The binder covers a surface of helices and loops on a DUF4274 domain-containing protein from Deinococcus, where aspartates and glutamates lie among aromatic and aliphatic side chains. The binder is an antibody Fv, and residues are numbered sequentially along each chain shown. All structures and outcomes described here are model predictions, with no experimental test behind them.

Target sequence: METYARLMIEFLPNAPDDAWLWFACDSNYDGNGQLIKWMIEQPTCPEAAALAIYWYSGAGFYAQYQTREQVPDHSRDQFDVLQSLQQRFLGGFYRKTAVGFDPRNDPTPIGILERPGYDWVAGEPHAESLPAGVKNALAGTQFGVMNMPEGWVEGMPLEINAVVEQEYEDEE

Starting design, the initial baseline: VH: QVQLQESGPGLVKPSETLSLTCTVSGFSIGSYYLHWVRQAPGKGLEWLGVINSLGRTGYNTPFTSRLTISVDTSKNQFSLKLSSVTAADTAVYYCARQRFRVLDHWGQGTLVTVSS VL: EIVLTQSPDFQSVTPKEKVTITCRASQSVYSNLHWYQQKPDQSPKLLIKHATSLKSGIPSRFSGSGSGTDFTLTINSLEAEDAATYYCQQSFNYPWTFGQGTKLEIK

This is the structural model for those sequences.
Amino acid sequence: METYARLMIEFLPNAPDDAWLWFACDSNYDGNGQLIKWMIEQPTCPEAAALAIYWYSGAGFYAQYQTREQVPDHSRDQFDVLQSLQQRFLGGFYRKTAVGFDPRNDPTPIGILERPGYDWVAGEPHAESLPAGVKNALAGTQFGVMNMPEGWVEGMPLEINAVVEQEYEDEE
Amino acid sequence: QVQLQESGPGLVKPSETLSLTCTVSGFSIGSYYLHWVRQAPGKGLEWLGVINSLGRTGYNTPFTSRLTISVDTSKNQFSLKLSSVTAADTAVYYCARQRFRVLDHWGQGTLVTVSS
Amino acid sequence: EIVLTQSPDFQSVTPKEKVTITCRASQSVYSNLHWYQQKPDQSPKLLIKHATSLKSGIPSRFSGSGSGTDFTLTINSLEAEDAATYYCQQSFNYPWTFGQGTKLEIK
């Protein structure tokens, strides 16, 4: 298990509910797969964090595929993760909290000049085909990256980032 | 060993399209956000845009109508197209890898001159 | 857009002296401020990440400090190989922006 995932798995169960959403909204989704997989398996994961993970993980992009066989081989695992997350979310698996998330009004989107109110549903060409339950807002306080504690990077505490960066040797 | 290398024509005529490819090795582009940055001769660095492995992009405001960044994860390549170029687009173009919200590895850069 | 202003634009320096370069952001970038070194005809090289963290392999004579809007890069005992242009860069908000650069030359 990668060091960042191991340290965050120890941290998140005793962290504020907000920390789950901060990671969900600030993480590098091209490299966070181990921790994301763990988080969405937890019934204690806040519902808003699970919904944010769903959209940030590319649910709208994967909606273009009508069958698993249409998904490129290297992307099928991610497709399966999104299908499982969708089923769990719609089935009420995740914990309701005071933290919210609105897929049509997200303050922390990837991309330039997309400032508060990014609409994941309108911004993805196939997203209208997804179930209504994953497109509706969850009531509650929604925190963007700007409300994350000072010194946090990619949704992780400074001390976790420091350990990960020091251990992770580049070929320089 | 992590490496990024820009390639493409070094000379482009005004009004035409500048096209560059960044080929990466030592890592999978499916795991990192990737950037283009340029530097006009004798000038500072200018951020152009970013792309992720799913093809989502962000562009600097002056370039939103002219810039296209694309990715081919099967070839470990990503590319830049800048349309309707002028002499002001003459620059060294760099590709770079993002990790922990920093550009930790840069290509060597390639000079593109816009001239008749 | 977040504007980064470096000072000085240019400095001629003597080996073994302490050099200080500043970067001021037009709004708080918290610790999302990084420093790069660029030698003539070379690509930029990451020196300091997240205001204070020295990248692996960079000599300990380099250090960074600051948070919010005011940041400093320090070279504690300048060596001849440190002649270069130095840039600060923020990754807090898109578009990502660089300072205008500070050129150091050896006397």

The first trial is heavy F100G in CDR-H3. Heavy Phe100 rests against target Val164 and Glu165, and its backbone hydrogen-bonds to target Glu154. By the model, the variant is less likely to bind than the baseline. No reliable pose emerges, probably because glycine removes the ring that covers this helix and loosens the backbone that makes the hydrogen bond.

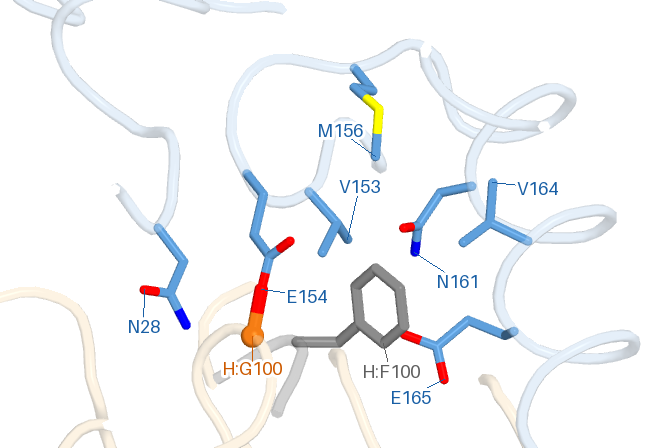
Heavy F100G near target Glu154, Val164 and Glu165, with the old side chain gray, the new one orange and target residues blue. Here and below, any dashes link polar atoms that lie close in one sampled model; some don't hold up in repeat predictions, and the text doesn't count them.

Heavy Y33M replaces a CDR-H1 tyrosine that lies against target Asp30. The model rates binding as less likely, and it cannot place the variant with confidence. Methionine keeps some bulk, but its flexible chain may be a poor stand-in for a flat ring with a polar tip.

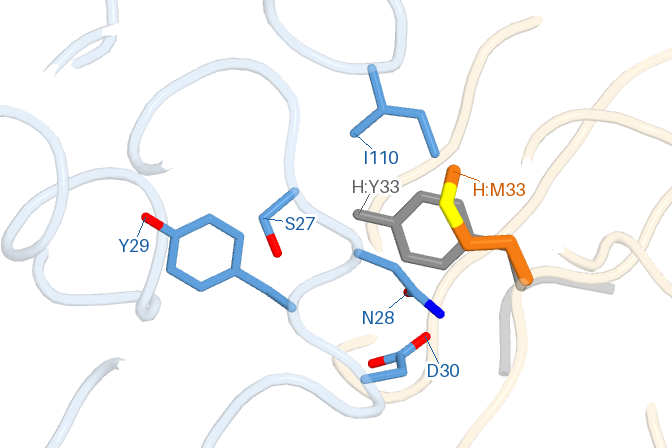
Heavy Y33M beside target Asn28, Tyr29 and Asp30.

Heavy Y33S exchanges the same tyrosine, with its contact to target Asp30, for a small polar residue. This variant is also less likely to bind in the model, and its pose is uncertain. Since neither methionine's bulk nor serine's hydroxyl suffices, the aromatic ring is probably what matters here.

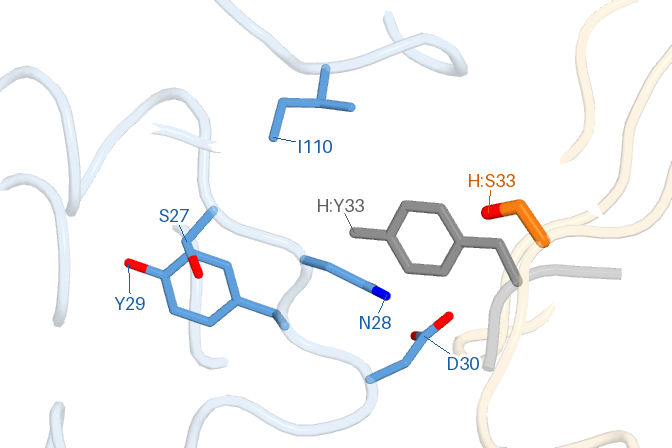
Heavy Y33S beside target Asn28, Tyr29 and Asp30.

In CDR-H2, heavy R56N changes an arginine that hydrogen-bonds to target Tyr118 and forms a salt bridge with target Glu124. The predicted likelihood of binding falls. There is no dependable structure to inspect, but asparagine is neutral and much shorter, so it cannot keep the salt bridge and may not reach either partner.

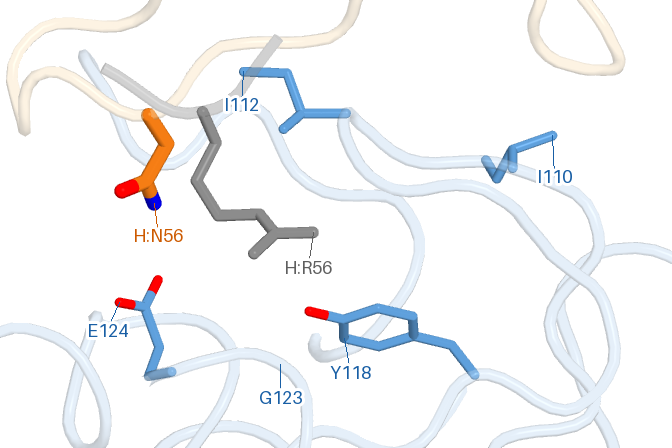
Heavy R56N with target Tyr118 and Glu124.

Heavy L54Q alters a CDR-H2 leucine that only grazes target Ser57, Gly58, Phe61 and Tyr62. The variant comes out less likely to bind, by the model, and its placement is unresolved. Such light contacts explain little, though a polar amide may suit the two aromatic rings less well than leucine does.

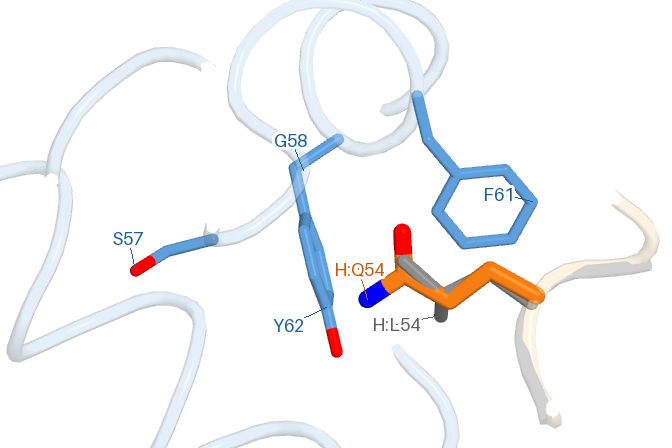
Heavy L54Q, laid onto the baseline's pose, near target Ser57, Gly58, Phe61 and Tyr62.

Heavy R101L replaces a CDR-H3 arginine that forms a salt bridge with target Asp26 and meets target Glu154 through packing and a backbone hydrogen bond. Binding is predicted to be less likely. The model settles on no clear pose, plausibly because leucine offers no positive charge to these two acidic residues.

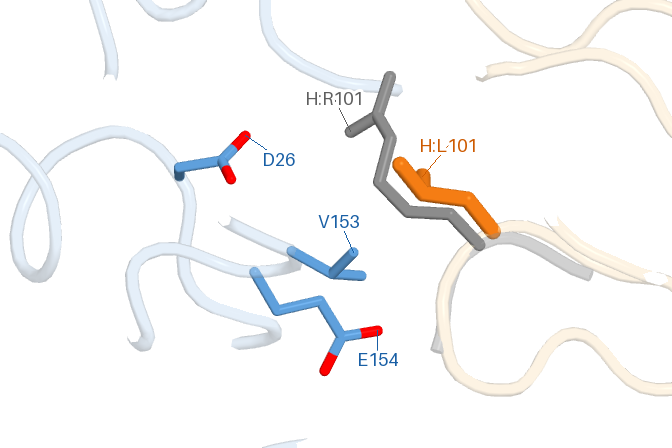
Heavy R101L with target Asp26, Val153 and Glu154.

Light N32F puts a ring in CDR-L1, in place of an asparagine with no consistent target contact. The model judges this variant less likely to bind and gives no trustworthy arrangement for it. Lost contacts cannot account for the result; the larger side chain may crowd neighboring loops. The starting design remains the baseline.

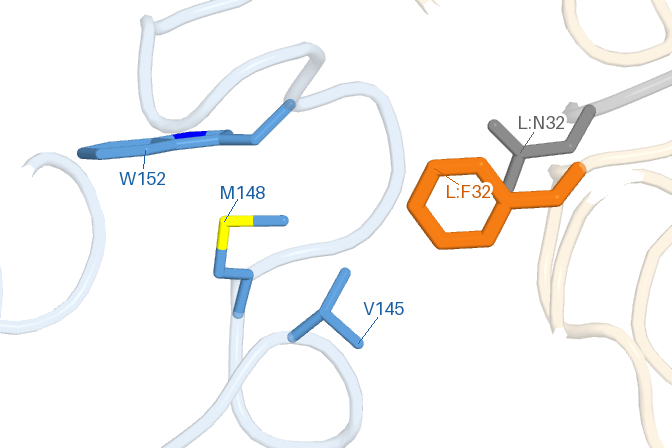
Light N32F near target Val145, Met148 and Trp152.

Heavy N52D gives a negative charge to a CDR-H2 position that just brushes target Asp30. By the model, this variant is more likely to bind, and it becomes the baseline. The new aspartate sits close to the like charge of target Asp30, which would ordinarily be unfavorable. Elsewhere, heavy Arg56 gains a hydrogen bond to the backbone of target Tyr56, while heavy Arg101 stops packing against target Glu154. A small shift of the loop may be responsible, but the local contact does not explain the gain.

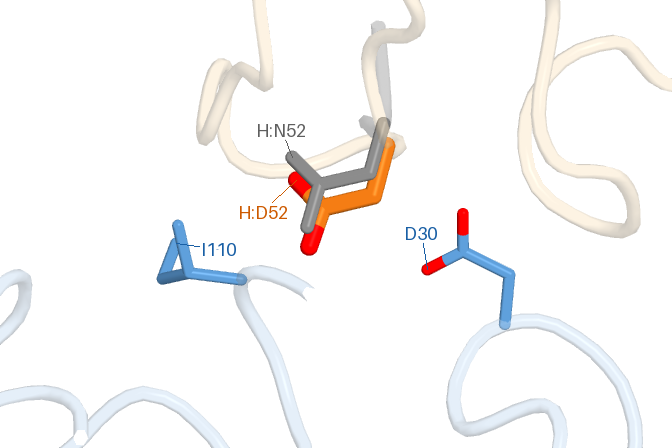
Heavy N52D with target Asp30 and Ile110.

Next door, heavy S53L replaces a serine that hydrogen-bonds to target Asp30 through both backbone and side chain. Against the new baseline, the model finds binding far less likely. No pose is well defined. Leucine has no hydroxyl to offer the carboxylate, and its bulk probably disrupts the backbone bond as well.

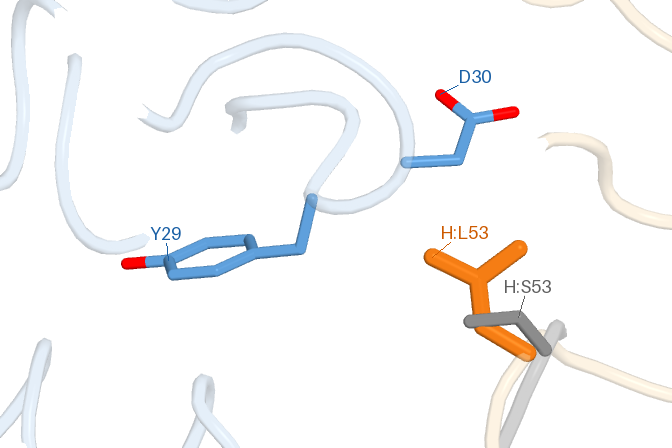
Heavy S53L beside target Tyr29 and Asp30.

Heavy Y32I changes a CDR-H1 tyrosine that leans on target Tyr168. The predicted chance of binding drops sharply, and the complex cannot be modelled with confidence. A short, branched isoleucine presumably cannot reproduce the broad contact between two tyrosines.

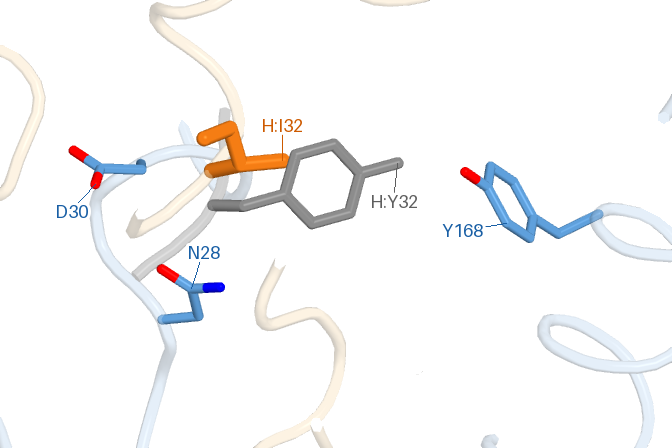
Heavy Y32I with target Asn28, Asp30 and Tyr168.

Light Y30R replaces a CDR-L1 tyrosine that sits against target Glu150. The variant is far more likely to bind, by the model, and the substitution joins heavy N52D in the baseline. Arginine keeps the contact with target Glu150 and adds a hydrogen bond to the backbone of target Met148. A long, positive hydrogen-bond donor appears well matched to a loop that presents both carbonyls and a carboxylate.

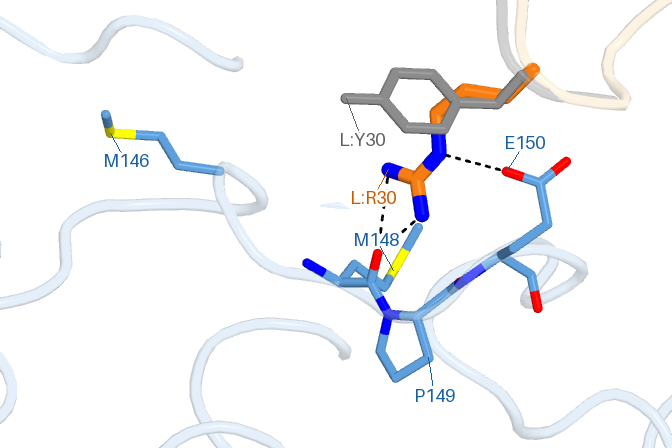
Light Y30R with target Met148, Pro149 and Glu150.

Heavy R101I returns to the CDR-H3 arginine, which in this baseline pairs with target Asp26 and lies against target Ile110 and Val153. In the model, binding becomes far less likely, with no reliable pose. Isoleucine could in principle suit the nonpolar neighbors, but both it and leucine fare worse than arginine, which points to the salt bridge as the important feature.

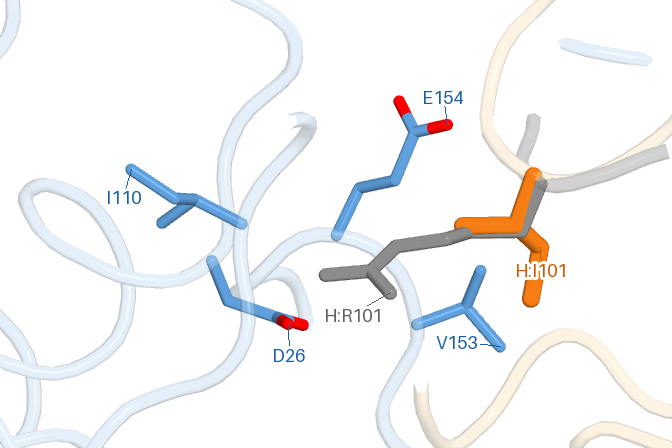
Heavy R101I among target Asp26, Ile110, Val153 and Glu154.

In CDR-L3, light N93H changes an asparagine in marginal contact with target Arg115. The predicted likelihood of binding is essentially unchanged, so the substitution is not kept. Histidine settles against target Pro109, light Arg30 gains a hydrogen bond to the backbone of target Met146, and light Phe92 packs against that methionine. These added contacts may be too exposed to contribute much.

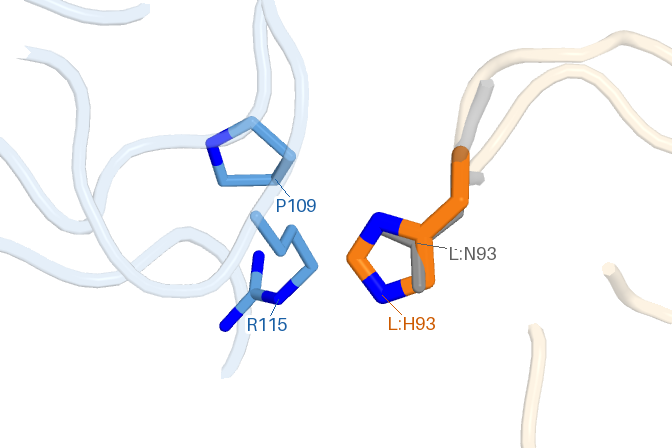
Light N93H with target Pro109 and Arg115.

Heavy Q98E swaps an amide for a carboxylate at a CDR-H3 position with no persistent target contact. The model makes this variant more likely to bind, and it is carried forward as the baseline. The glutamate only skims target Asn28, but neighboring heavy Arg99 now rests on target Gly31. The benefit is probably indirect, perhaps through the way the loop holds that arginine.

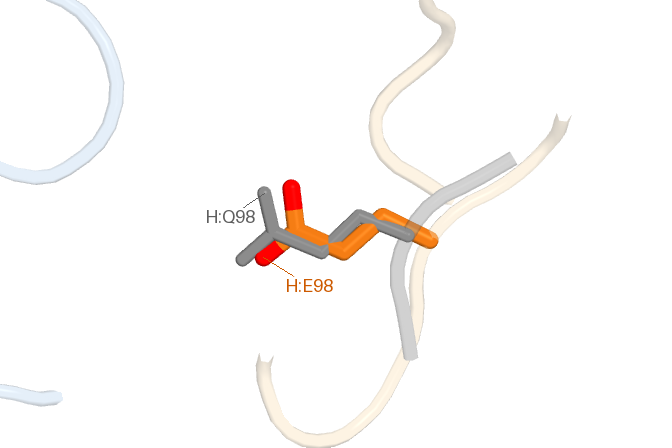
Heavy Q98E, with no target residue close enough to be drawn.

Heavy G58A adds a methyl group to a CDR-H2 glycine that lightly touches target Ile112. The variant is about as likely to bind as the baseline, by the model, and glycine stays. Alanine makes no lasting target contact, heavy Tyr33 loses its packing against target Ile112, and heavy Arg99 loses its contact with target Gly31. Those two contacts therefore seem dispensable, which cautions against crediting the latter for the preceding gain.

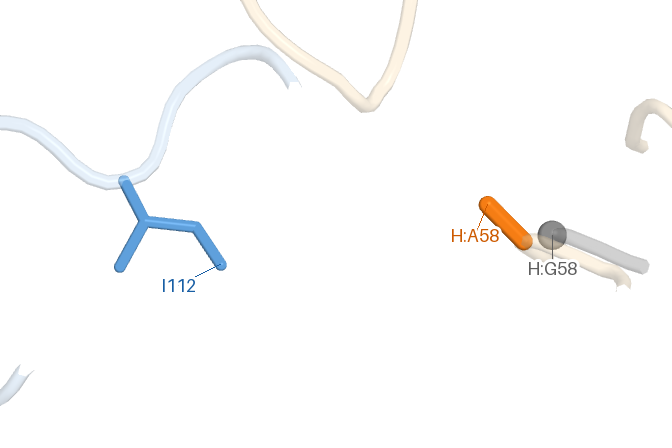
Heavy G58A near target Ile112.

Heavy I51Y enlarges another CDR-H2 residue at the fringe of target Ile112. The model rates the result far less likely to bind. Tyrosine finds no stable partner on the target, and contacts disappear in other loops: the hydrogen bond from heavy Tyr33 to the backbone of target Tyr29, the salt bridge from heavy Arg97 to target Glu172, and the packing of heavy Arg99 on target Gly31. Such scattered losses suggest that isoleucine supports the loops from within the domain, where a tyrosine fits poorly.

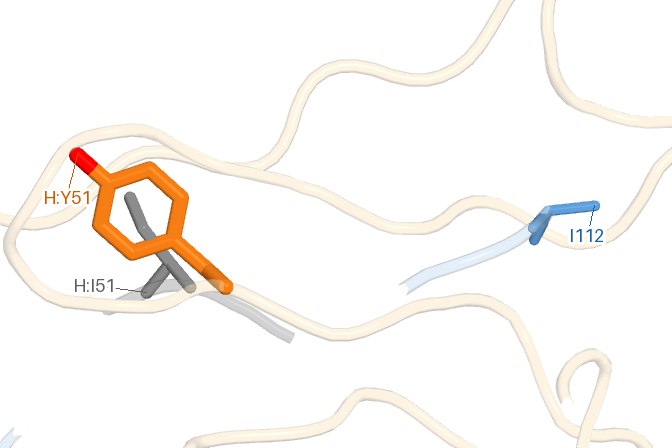
Heavy I51Y near target Ile112.

The best design of the series carries heavy N52D/Q98E and light Y30R. By the model, it is far more likely to bind than the starting design, and its interface is predicted with confidence.

Its sequence: VH: QVQLQESGPGLVKPSETLSLTCTVSGFSIGSYYLHWVRQAPGKGLEWLGVIDSLGRTGYNTPFTSRLTISVDTSKNQFSLKLSSVTAADTAVYYCARERFRVLDHWGQGTLVTVSS VL: EIVLTQSPDFQSVTPKEKVTITCRASQSVRSNLHWYQQKPDQSPKLLIKHATSLKSGIPSRFSGSGSGTDFTLTINSLEAEDAATYYCQQSFNYPWTFGQGTKLEIK

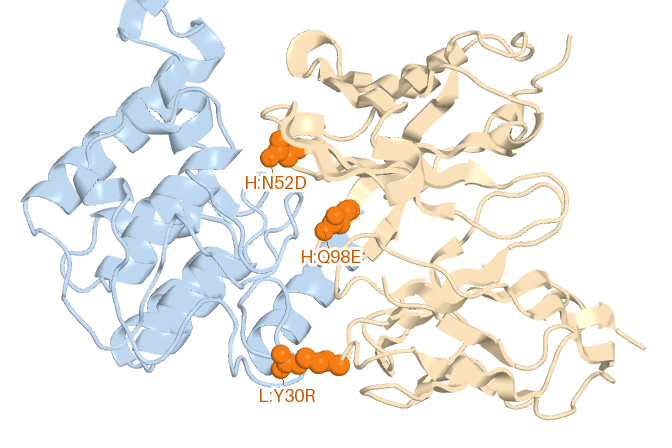
The whole final complex, with the target pale blue, the binder pale orange and the side chains that differ from the start as orange spheres.

The predictions favor a binder that meets this acidic surface with long, positive side chains. The strongest evidence is for heavy Arg101 at target Asp26 and for light Arg30, which in the best design forms a salt bridge with target Glu150 and hydrogen-bonds to the backbone of target Met148 and Pro149. Heavy Arg56 is also preferred over asparagine. Further salt bridges, not probed by substitution, join heavy Arg97 to target Glu172, heavy Arg99 to target Glu154, and light Lys49 to target Glu165 and Glu169.

Between these charges, the model favors rings: heavy Tyr32 on target Tyr168, heavy Tyr33 along target Asn28 to Asp30, and heavy Phe100 against target Met156, Val164, Glu165 and Tyr168. It also prefers a small hydrogen-bond donor at heavy Ser53, facing target Asp30, and a nonpolar side chain at heavy Leu54, by target Phe61 and Tyr62. Heavy Asp52 and Glu98 are favored for unclear reasons and make no general case for adding acids. The predictions argue against trading salt-bridging arginines for neutral residues, removing those heavy-chain rings, or adding bulk at heavy Ile51, heavy Ser53 or light Asn32.